# Substitutions in a minibinder against a DUF302 domain-containing protein

## Starting design

The starting design is a helical minibinder of 87 residues that rests its first and third helices against a bacterial DUF302 domain-containing protein. All complexes described here are models, and every binding outcome is a prediction drawn from them rather than a measurement.

Target sequence: MKTQKTLKISLLVLTLALAAGRAPVASAGTLVNRTVVSGSVPDVVDALSKMVAKNGMMVMGELHQGKVLEMTGLQVESESIFVGSPTMGKKLFSADPGVGLVVPVRINVFKDAEGRTVVSYIPPSKLLADYDNPMLNQAAGMLDDNLAKMTGMLH

Starting binder sequence: SEEEEQEEADEELMEQYKKVAAFAVDNEDSDEGEEEAEELAENFIKAAEKASEDAKEVIANALKNLMKLYKKDTLKYKLLKIAYKAV

The predicted pose of the binder on its target:
Amino acid sequence: MKTQKTLKISLLVLTLALAAGRAPVASAGTLVNRTVVSGSVPDVVDALSKMVAKNGMMVMGELHQGKVLEMTGLQVESESIFVGSPTMGKKLFSADPGVGLVVPVRINVFKDAEGRTVVSYIPPSKLLADYDNPMLNQAAGMLDDNLAKMTGMLH
Amino acid sequence: SEEEEQEEADEELMEQYKKVAAFAVDNEDSDEGEEEAEELAENFIKAAEKASEDAKEVIANALKNLMKLYKKDTLKYKLLKIAYKAV
Repeated sequence: MKTQKTLKISLLVLTLALAAGRAPVASAGTLVNRTVVSGSVPDVVDALSKMVAKNGMMVMGELHQGKVLEMTGLQVESESIFVGSPTMGKKLFSADPGVGLVVPVRINVFKDAEGRTVVSYIPPSKLLADYDNPMLNQAAGMLDDNLAKMTGMLH
Repeated sequence: SEEEEQEEADEELMEQYKKVAAFAVDNEDSDEGEEEAEELAENFIKAAEKASEDAKEVIANALKNLMKLYKKDTLKYKLLKIAYKAV
């Protein structure tokens, strides 16, 4: 009977549309920790670097990508520092030498589109999760806590 | 062992760096601070004398990055400079 098949097809399509309409929209993950901080990018980098030293860690490198990009005519305010310590590095590298992709941790300080100074990083535990190594979990969590503490002291 | 003794010496230099860095971040210039800075400098130099060249290179880089945050006419900068020269 053509009417029965047509009704079943229409009901199936309607059910799928209703189910799709009720499904939550997949949201973007909140992988990045961001903190808005008062001051210029250089002044915030200086304050952050002092907090790193105060917490017994080291600024091991700096990248002035904004200045590099000015050579192209692009005006961006963006600087990164690389933060770690020998003690934390020993724990992480002993568990997996591939952690050198994640540590020392890059922290980026930049002006956003609204002109606010933002301190940003990806928590090491989130990056290290892909290593699938439980020996990394506690050390990564401690590093997450230290980073949250250091960036929280800025605000 | 000789390797373990060297590791302990390098860890001691790292601990002395932490004390110097904390002083630099937290200290205001004062007479009491000057005496503390002299003691920190002495202890740091002793630790640096025992440390490996690799440990000294790591600490020198950390000190260089910290020194540039402070004015040269401060007690904290002078302490950091002494430590930097020792490594």

The target site comprises a helix bearing Asp46, Ser49, Lys50, Ala53 and Lys54, a loop at Gly56, a strand from Met58 to Glu62, and nearby Pro86. In binder helix 1, Met14 lies against target Pro86, Tyr17 against Met58, Lys18 against Gly56, and Val25 against Lys50 and Lys54, while Asp26 forms a salt bridge with Lys54.

In binder helix 3, Val58 and Ala62 also meet target Met58. Binder Asn61 and Asn65 hydrogen-bond to the strand backbone, and Lys68 pairs with target Glu62. Binder Leu66, Leu69 and the following loop residue Tyr70 cover the target helix.

Each trial makes substitutions in the incumbent, the best design so far, and is compared with it.

## Trial 1: p.Val58Lys

Against the incumbent, p.Val58Lys is predicted to lose heavily on binding. Binder Val58 packs against target Met58, and with lysine there the model finds no reliable placement for the binder. A long, charged side chain probably suits this nonpolar contact poorly. The starting design is retained.

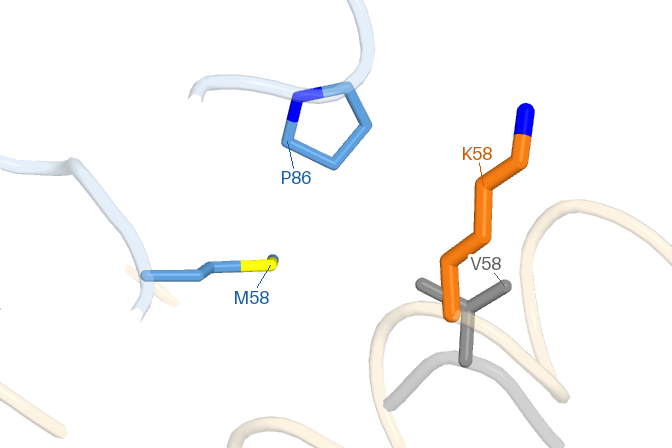
Binder p.Val58Lys near target Met58 and Pro86, with the old side chain gray, the new one orange and target residues blue. Dashes in these pictures mark polar contacts in a single prediction; a bond that most other predictions lack is treated as absent in the text.

## Trial 2: p.Leu69Arg

With p.Leu69Arg in place, predicted binding is stronger than for the incumbent. Arginine preserves the leucine's packing against target Asp46, Ser49 and Lys50, and adds salt bridges to Asp46 and Glu62 and a hydrogen bond to Ser49. Its aliphatic stem appears to stand in for leucine while its charged tip satisfies the acidic surroundings. Although binder Lys18 loses contact with target Gly56, this variant becomes the incumbent.

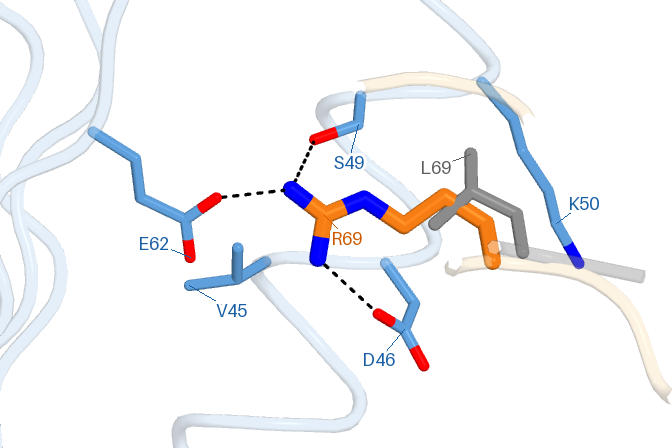
Binder p.Leu69Arg among target Val45, Asp46, Ser49, Lys50 and Glu62.

## Trial 3: p.Val25Glu and p.Lys68His

The predicted binding outlook for p.Val25Glu with p.Lys68His is negative. Binder Glu25 keeps the valine's contact with target Lys54 but loses Lys50, forming a salt bridge with neither. Binder His68, shorter than lysine and mostly uncharged, reduces the salt bridge with target Glu62 to a hydrogen bond. Either change could outweigh the contacts gained elsewhere, including binder Ala21 with target Ala53. Neither is kept.

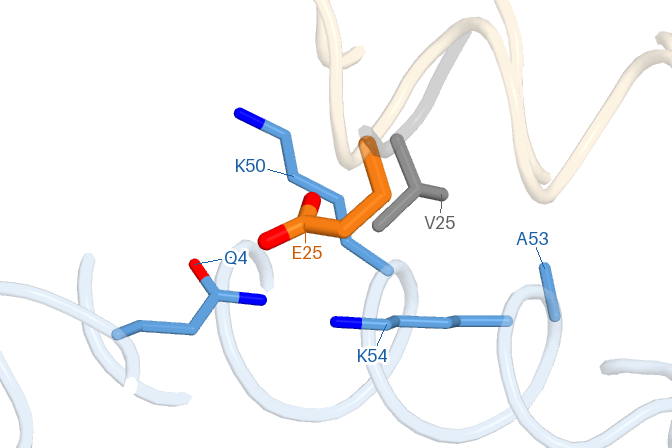
Binder p.Val25Glu with target Lys50, Ala53 and Lys54.

## Trial 4: p.Val25Gln

The computed outcome of p.Val25Gln is negative for binding. Glutamine packs against target Lys50 and Lys54 as valine does, and binder Ala21 gains contact with target Ala53, so the contacts do not explain the loss. The lysines' hydrocarbon stems may prefer a compact nonpolar partner, which would also fit the glutamate result. Val25 stays.

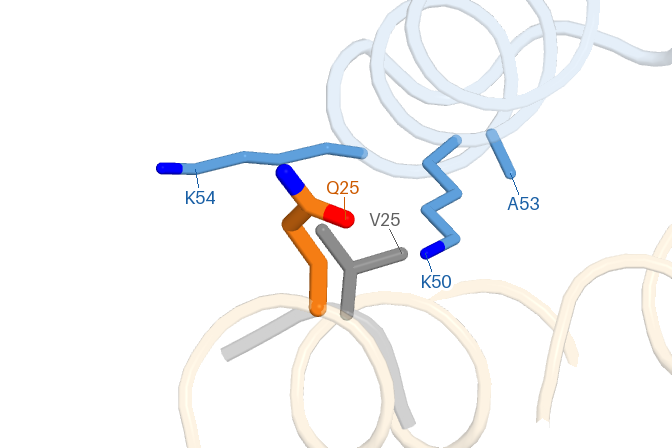
Binder p.Val25Gln beside target Lys50, Ala53 and Lys54.

## Trial 5: p.Asp26Asn and p.Asn61Asp

The variant with p.Asp26Asn and p.Asn61Asp is predicted to bind worse than the incumbent. Binder residue 26 only grazes target Lys54 in both models. Binder Asp61 loses the asparagine's hydrogen bond to the Met60 backbone, and binder Asn65 switches from the Val59 backbone to Glu62. Aspartate cannot donate a hydrogen bond as an amide can, which may loosen the hold on the target strand, though the substitutions are not tested separately. Both are discarded.

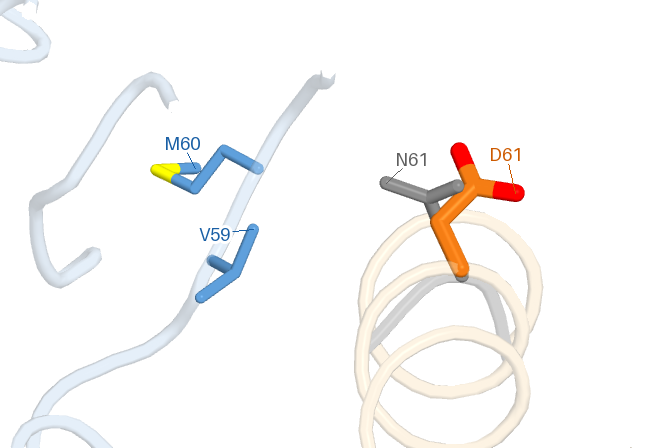
Binder p.Asn61Asp next to target Val59 and Met60.

## Trial 6: p.Glu8Lys

If p.Glu8Lys is made, the binder is expected to bind equally well. Neither side chain at this helix 1 position makes lasting contact with the target, which probably explains why reversing the charge matters little. The incumbent stands.

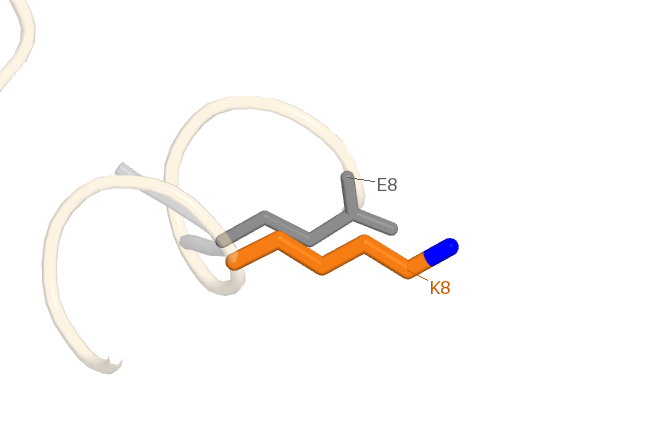
Binder p.Glu8Lys, with no target residue close enough to draw.

## Trial 7: p.Glu28Leu and p.Tyr70Trp

Against the incumbent, p.Glu28Leu with p.Tyr70Trp is predicted to tie. In the incumbent, binder loop residue Glu28 packs against target Lys50 and forms a salt bridge with it; leucine does neither. Binder Trp70 preserves the tyrosine's aromatic contact with Lys50, and Lys18 regains target Gly56. The salt bridge seems dispensable, unless the other changes compensate. The pair is not adopted.

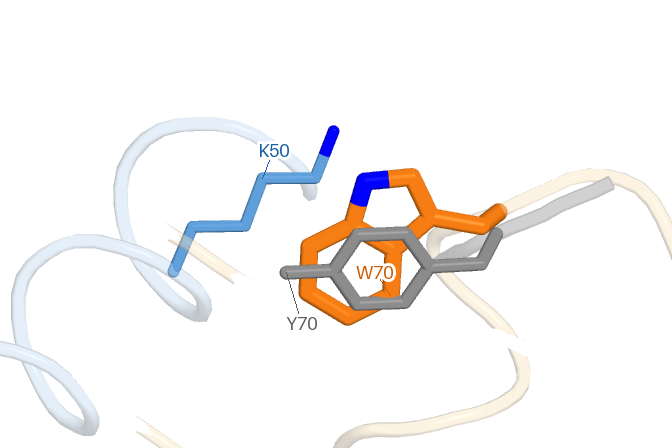
Binder p.Tyr70Trp against target Lys50.

## Trial 8: p.Glu28Asp and p.Tyr70Asp

With p.Glu28Asp and p.Tyr70Asp in place, modeled binding is weaker. Binder Asp28, shorter than glutamate, no longer engages target Lys50, while Asp70 trades aromatic packing for a salt bridge to that lysine. Binder Arg69 stops packing against Lys50, and Asn61 and Asn65 lose their hydrogen bonds to the strand backbone. The new charge pair apparently fails to offset this wider disturbance, and the incumbent remains.

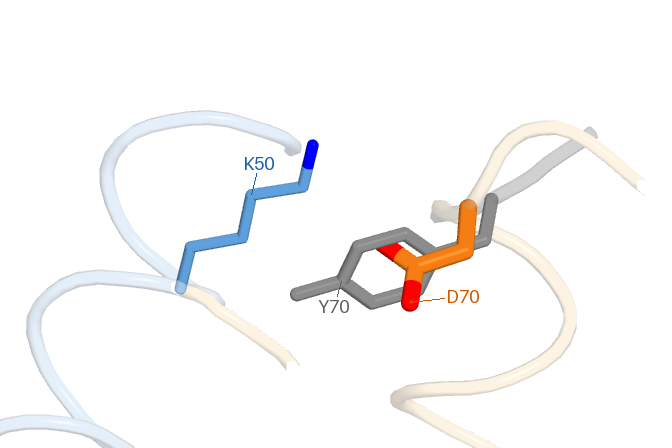
Binder p.Tyr70Asp beside target Lys50.

## Trial 9: p.Glu28Tyr

The predicted outlook for p.Glu28Tyr is neutral. Tyrosine gives up the glutamate's packing and salt bridge with target Lys50 and finds no stable replacement. Made alone, this substitution indicates that the pairing contributes little, perhaps because water competes for charges on a loop. It is not carried forward.

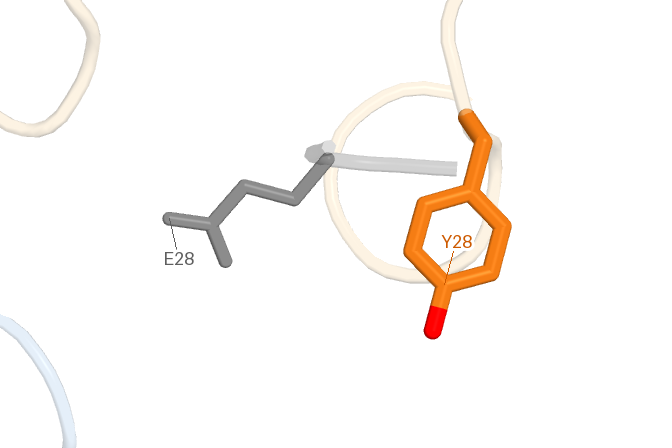
Binder p.Glu28Tyr, with the old binder laid onto the new pose and no target residue near enough to draw.

## Trial 10: p.Met14Ser

The computed outcome of p.Met14Ser is flat for binding. Binder Met14 packs against target Pro86, whereas the small serine only brushes Pro86 and Met58. The methionine contact thus appears to add little, and the incumbent is unchanged.

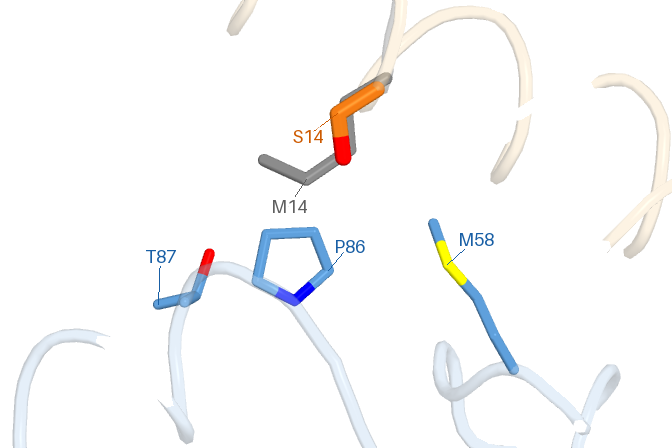
Binder p.Met14Ser near target Met58, Pro86 and Thr87.

## Trial 11: p.Met14Leu and p.Lys76Met

The variant with p.Met14Leu and p.Lys76Met is predicted to bind far better than the incumbent. Binder Leu14 packs against target Pro86 as methionine does, and residue 76, in helix 4, has no persistent target contact before or after. Binder Lys18 recovers target Gly56, and Arg69 gains a backbone hydrogen bond with Lys50.

These contacts hardly explain so large a gain, since both additions also appear in trial 3. The less flexible leucine may fit the proline better, or Met76 may stabilize the binder's fold, but neither is isolated. Both enter the new incumbent.

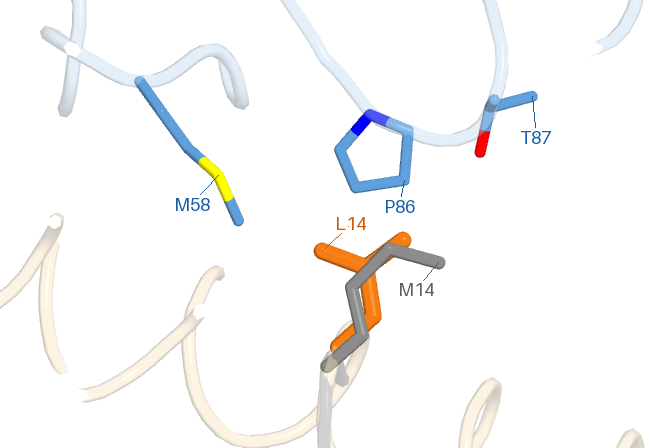
Binder p.Met14Leu near target Met58, Pro86 and Thr87.

## Trial 12: p.Ser30Lys

If p.Ser30Lys is made, binding is expected to stay about the same. This binder loop position has no consistent target contact as serine or lysine, so the added charge presumably faces solvent. Ser30 stays.

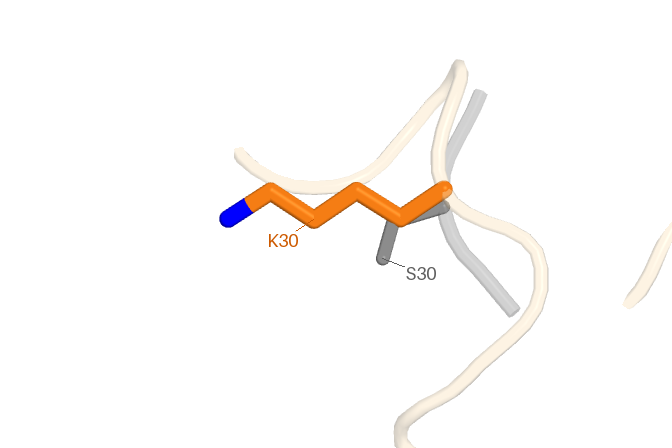
Binder p.Ser30Lys, with no target residue within drawing range.

## Trial 13: p.Leu14Ser and p.Lys18Ser

Against the incumbent, p.Leu14Ser with p.Lys18Ser is predicted to lose. Binder Leu14 and Lys18 pack against target Pro86 and Gly56, respectively, and the short serines scarcely reach them. Binder Val58 also loses target Met58. Serine is tolerated in place of Met14 in trial 10, so the cost may reflect the loss of leucine specifically, of Lys18, or of both. The pair is dropped.

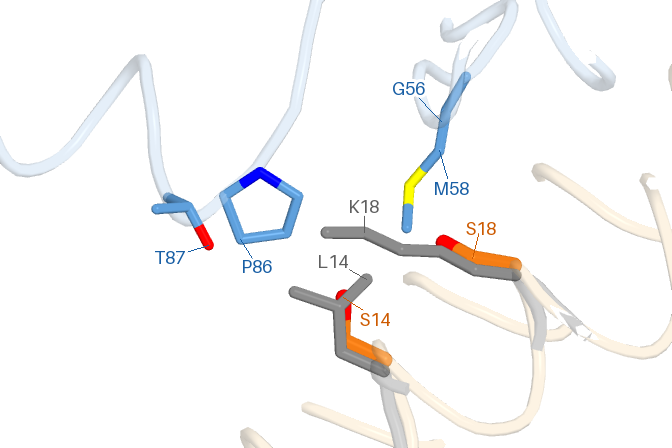
Binder p.Leu14Ser and p.Lys18Ser with target Gly56, Met58, Pro86 and Thr87.

## Trial 14: p.Tyr17Ile and p.Glu28Tyr

With p.Tyr17Ile and p.Glu28Tyr in place, predicted binding is far weaker. In the incumbent, binder Tyr17 packs against target Met58 and Glu28 pairs with Lys50; the variant yields no trustworthy pose. Because p.Glu28Tyr alone is neutral on the previous incumbent, p.Tyr17Ile is the likelier cause. Isoleucine may be unable to replace the broad ring against methionine. The incumbent is retained.

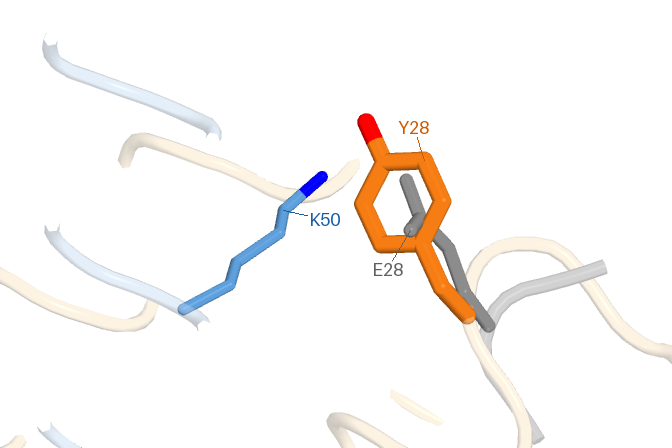
Binder p.Glu28Tyr near target Lys50, with the variant laid onto the earlier design's pose.

## Trial 15: p.Arg69Gln and p.Tyr70Gln

The predicted outlook for p.Arg69Gln with p.Tyr70Gln is strongly negative. Binder Gln69 keeps the arginine's packing and backbone hydrogen bond but loses the salt bridges to target Asp46 and Glu62 and the hydrogen bond to Ser49. Binder Gln70 retains only a trace of the tyrosine's contact with Lys50. Binder Lys68 also loses Glu62, while Val25 and Glu28 lose packing against the target lysines. Together with trial 2, this suggests that the charge at position 69 matters, although Gln70 may share the cost. Neither is kept.

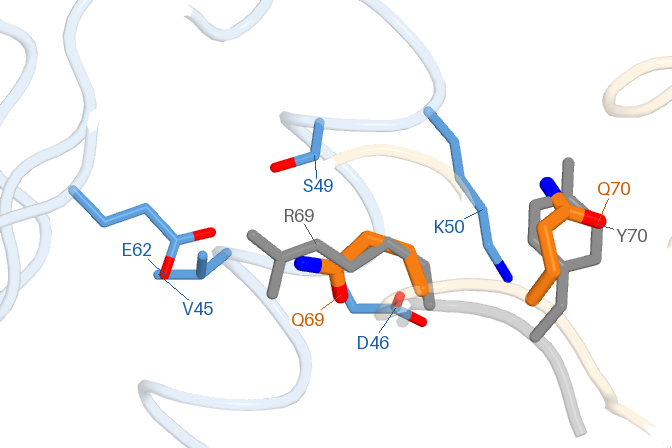
Binder p.Arg69Gln and p.Tyr70Gln with target Asp46, Ser49, Lys50 and Glu62.

## Trial 16: p.Asn65Tyr and p.Tyr70Ala

The computed outcome of p.Asn65Tyr with p.Tyr70Ala is flat for binding. Binder Tyr65 exchanges the asparagine's hydrogen bond to the Val59 backbone for broader packing along target Val59, Met60, Gly61 and Glu62. Binder Ala70 loses Lys50. The changes may cancel, or each may matter little. The incumbent stands.

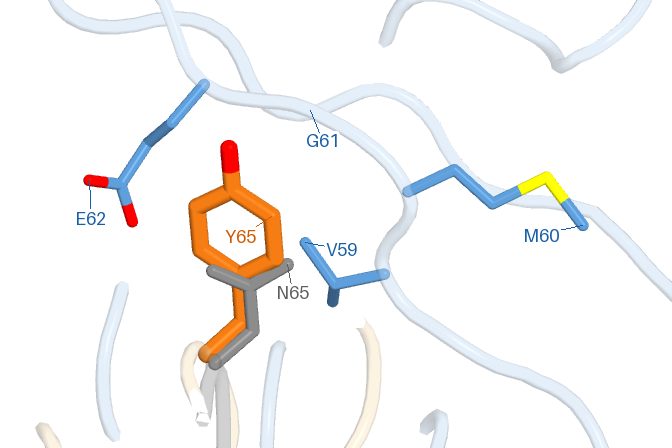
Binder p.Asn65Tyr along target Val59, Met60, Gly61 and Glu62.

## Final design

The best design comes from trial 11 and carries p.Met14Leu, p.Leu69Arg and p.Lys76Met. It is predicted to bind far better than the starting design, with a confidently modeled interface.

Final binder sequence: SEEEEQEEADEELLEQYKKVAAFAVDNEDSDEGEEEAEELAENFIKAAEKASEDAKEVIANALKNLMKRYKKDTLMYKLLKIAYKAV

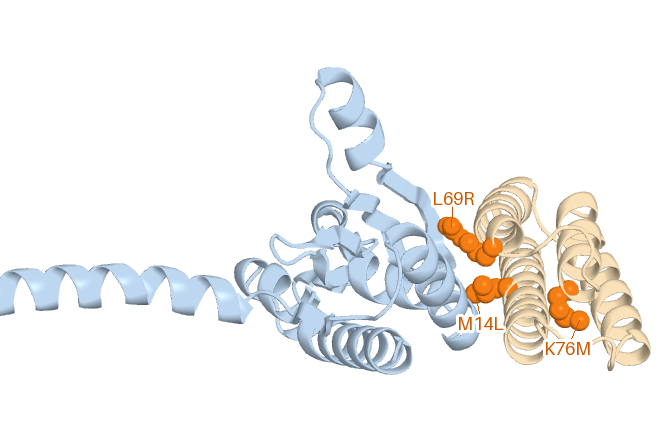
The final complex, with the target pale blue, the binder pale orange and side chains that differ from the start as orange spheres.

## What the target wants from a binder

The predictions favor nonpolar and aromatic cover for target Met58, supplied by binder Val58, Tyr17 and Ala62, and a long cation, Arg69, reaching target Asp46 and Glu62. They also favor compact, nonpolar Val25 against the target lysines. Support is less direct for Leu14 with Met76, and for Lys18, Lys68 and a hydrogen-bond donor at binder position 61, all tested only in pairs.

Binder positions 8, 28 and 30 appear tolerant, and position 65 accepts tyrosine alongside Ala70. The models argue against lysine at binder position 58 and longer polar side chains at 25. From paired changes, they also disfavor isoleucine at 17, aspartate at 61, glutamine at 69, and aspartate or glutamine at 70.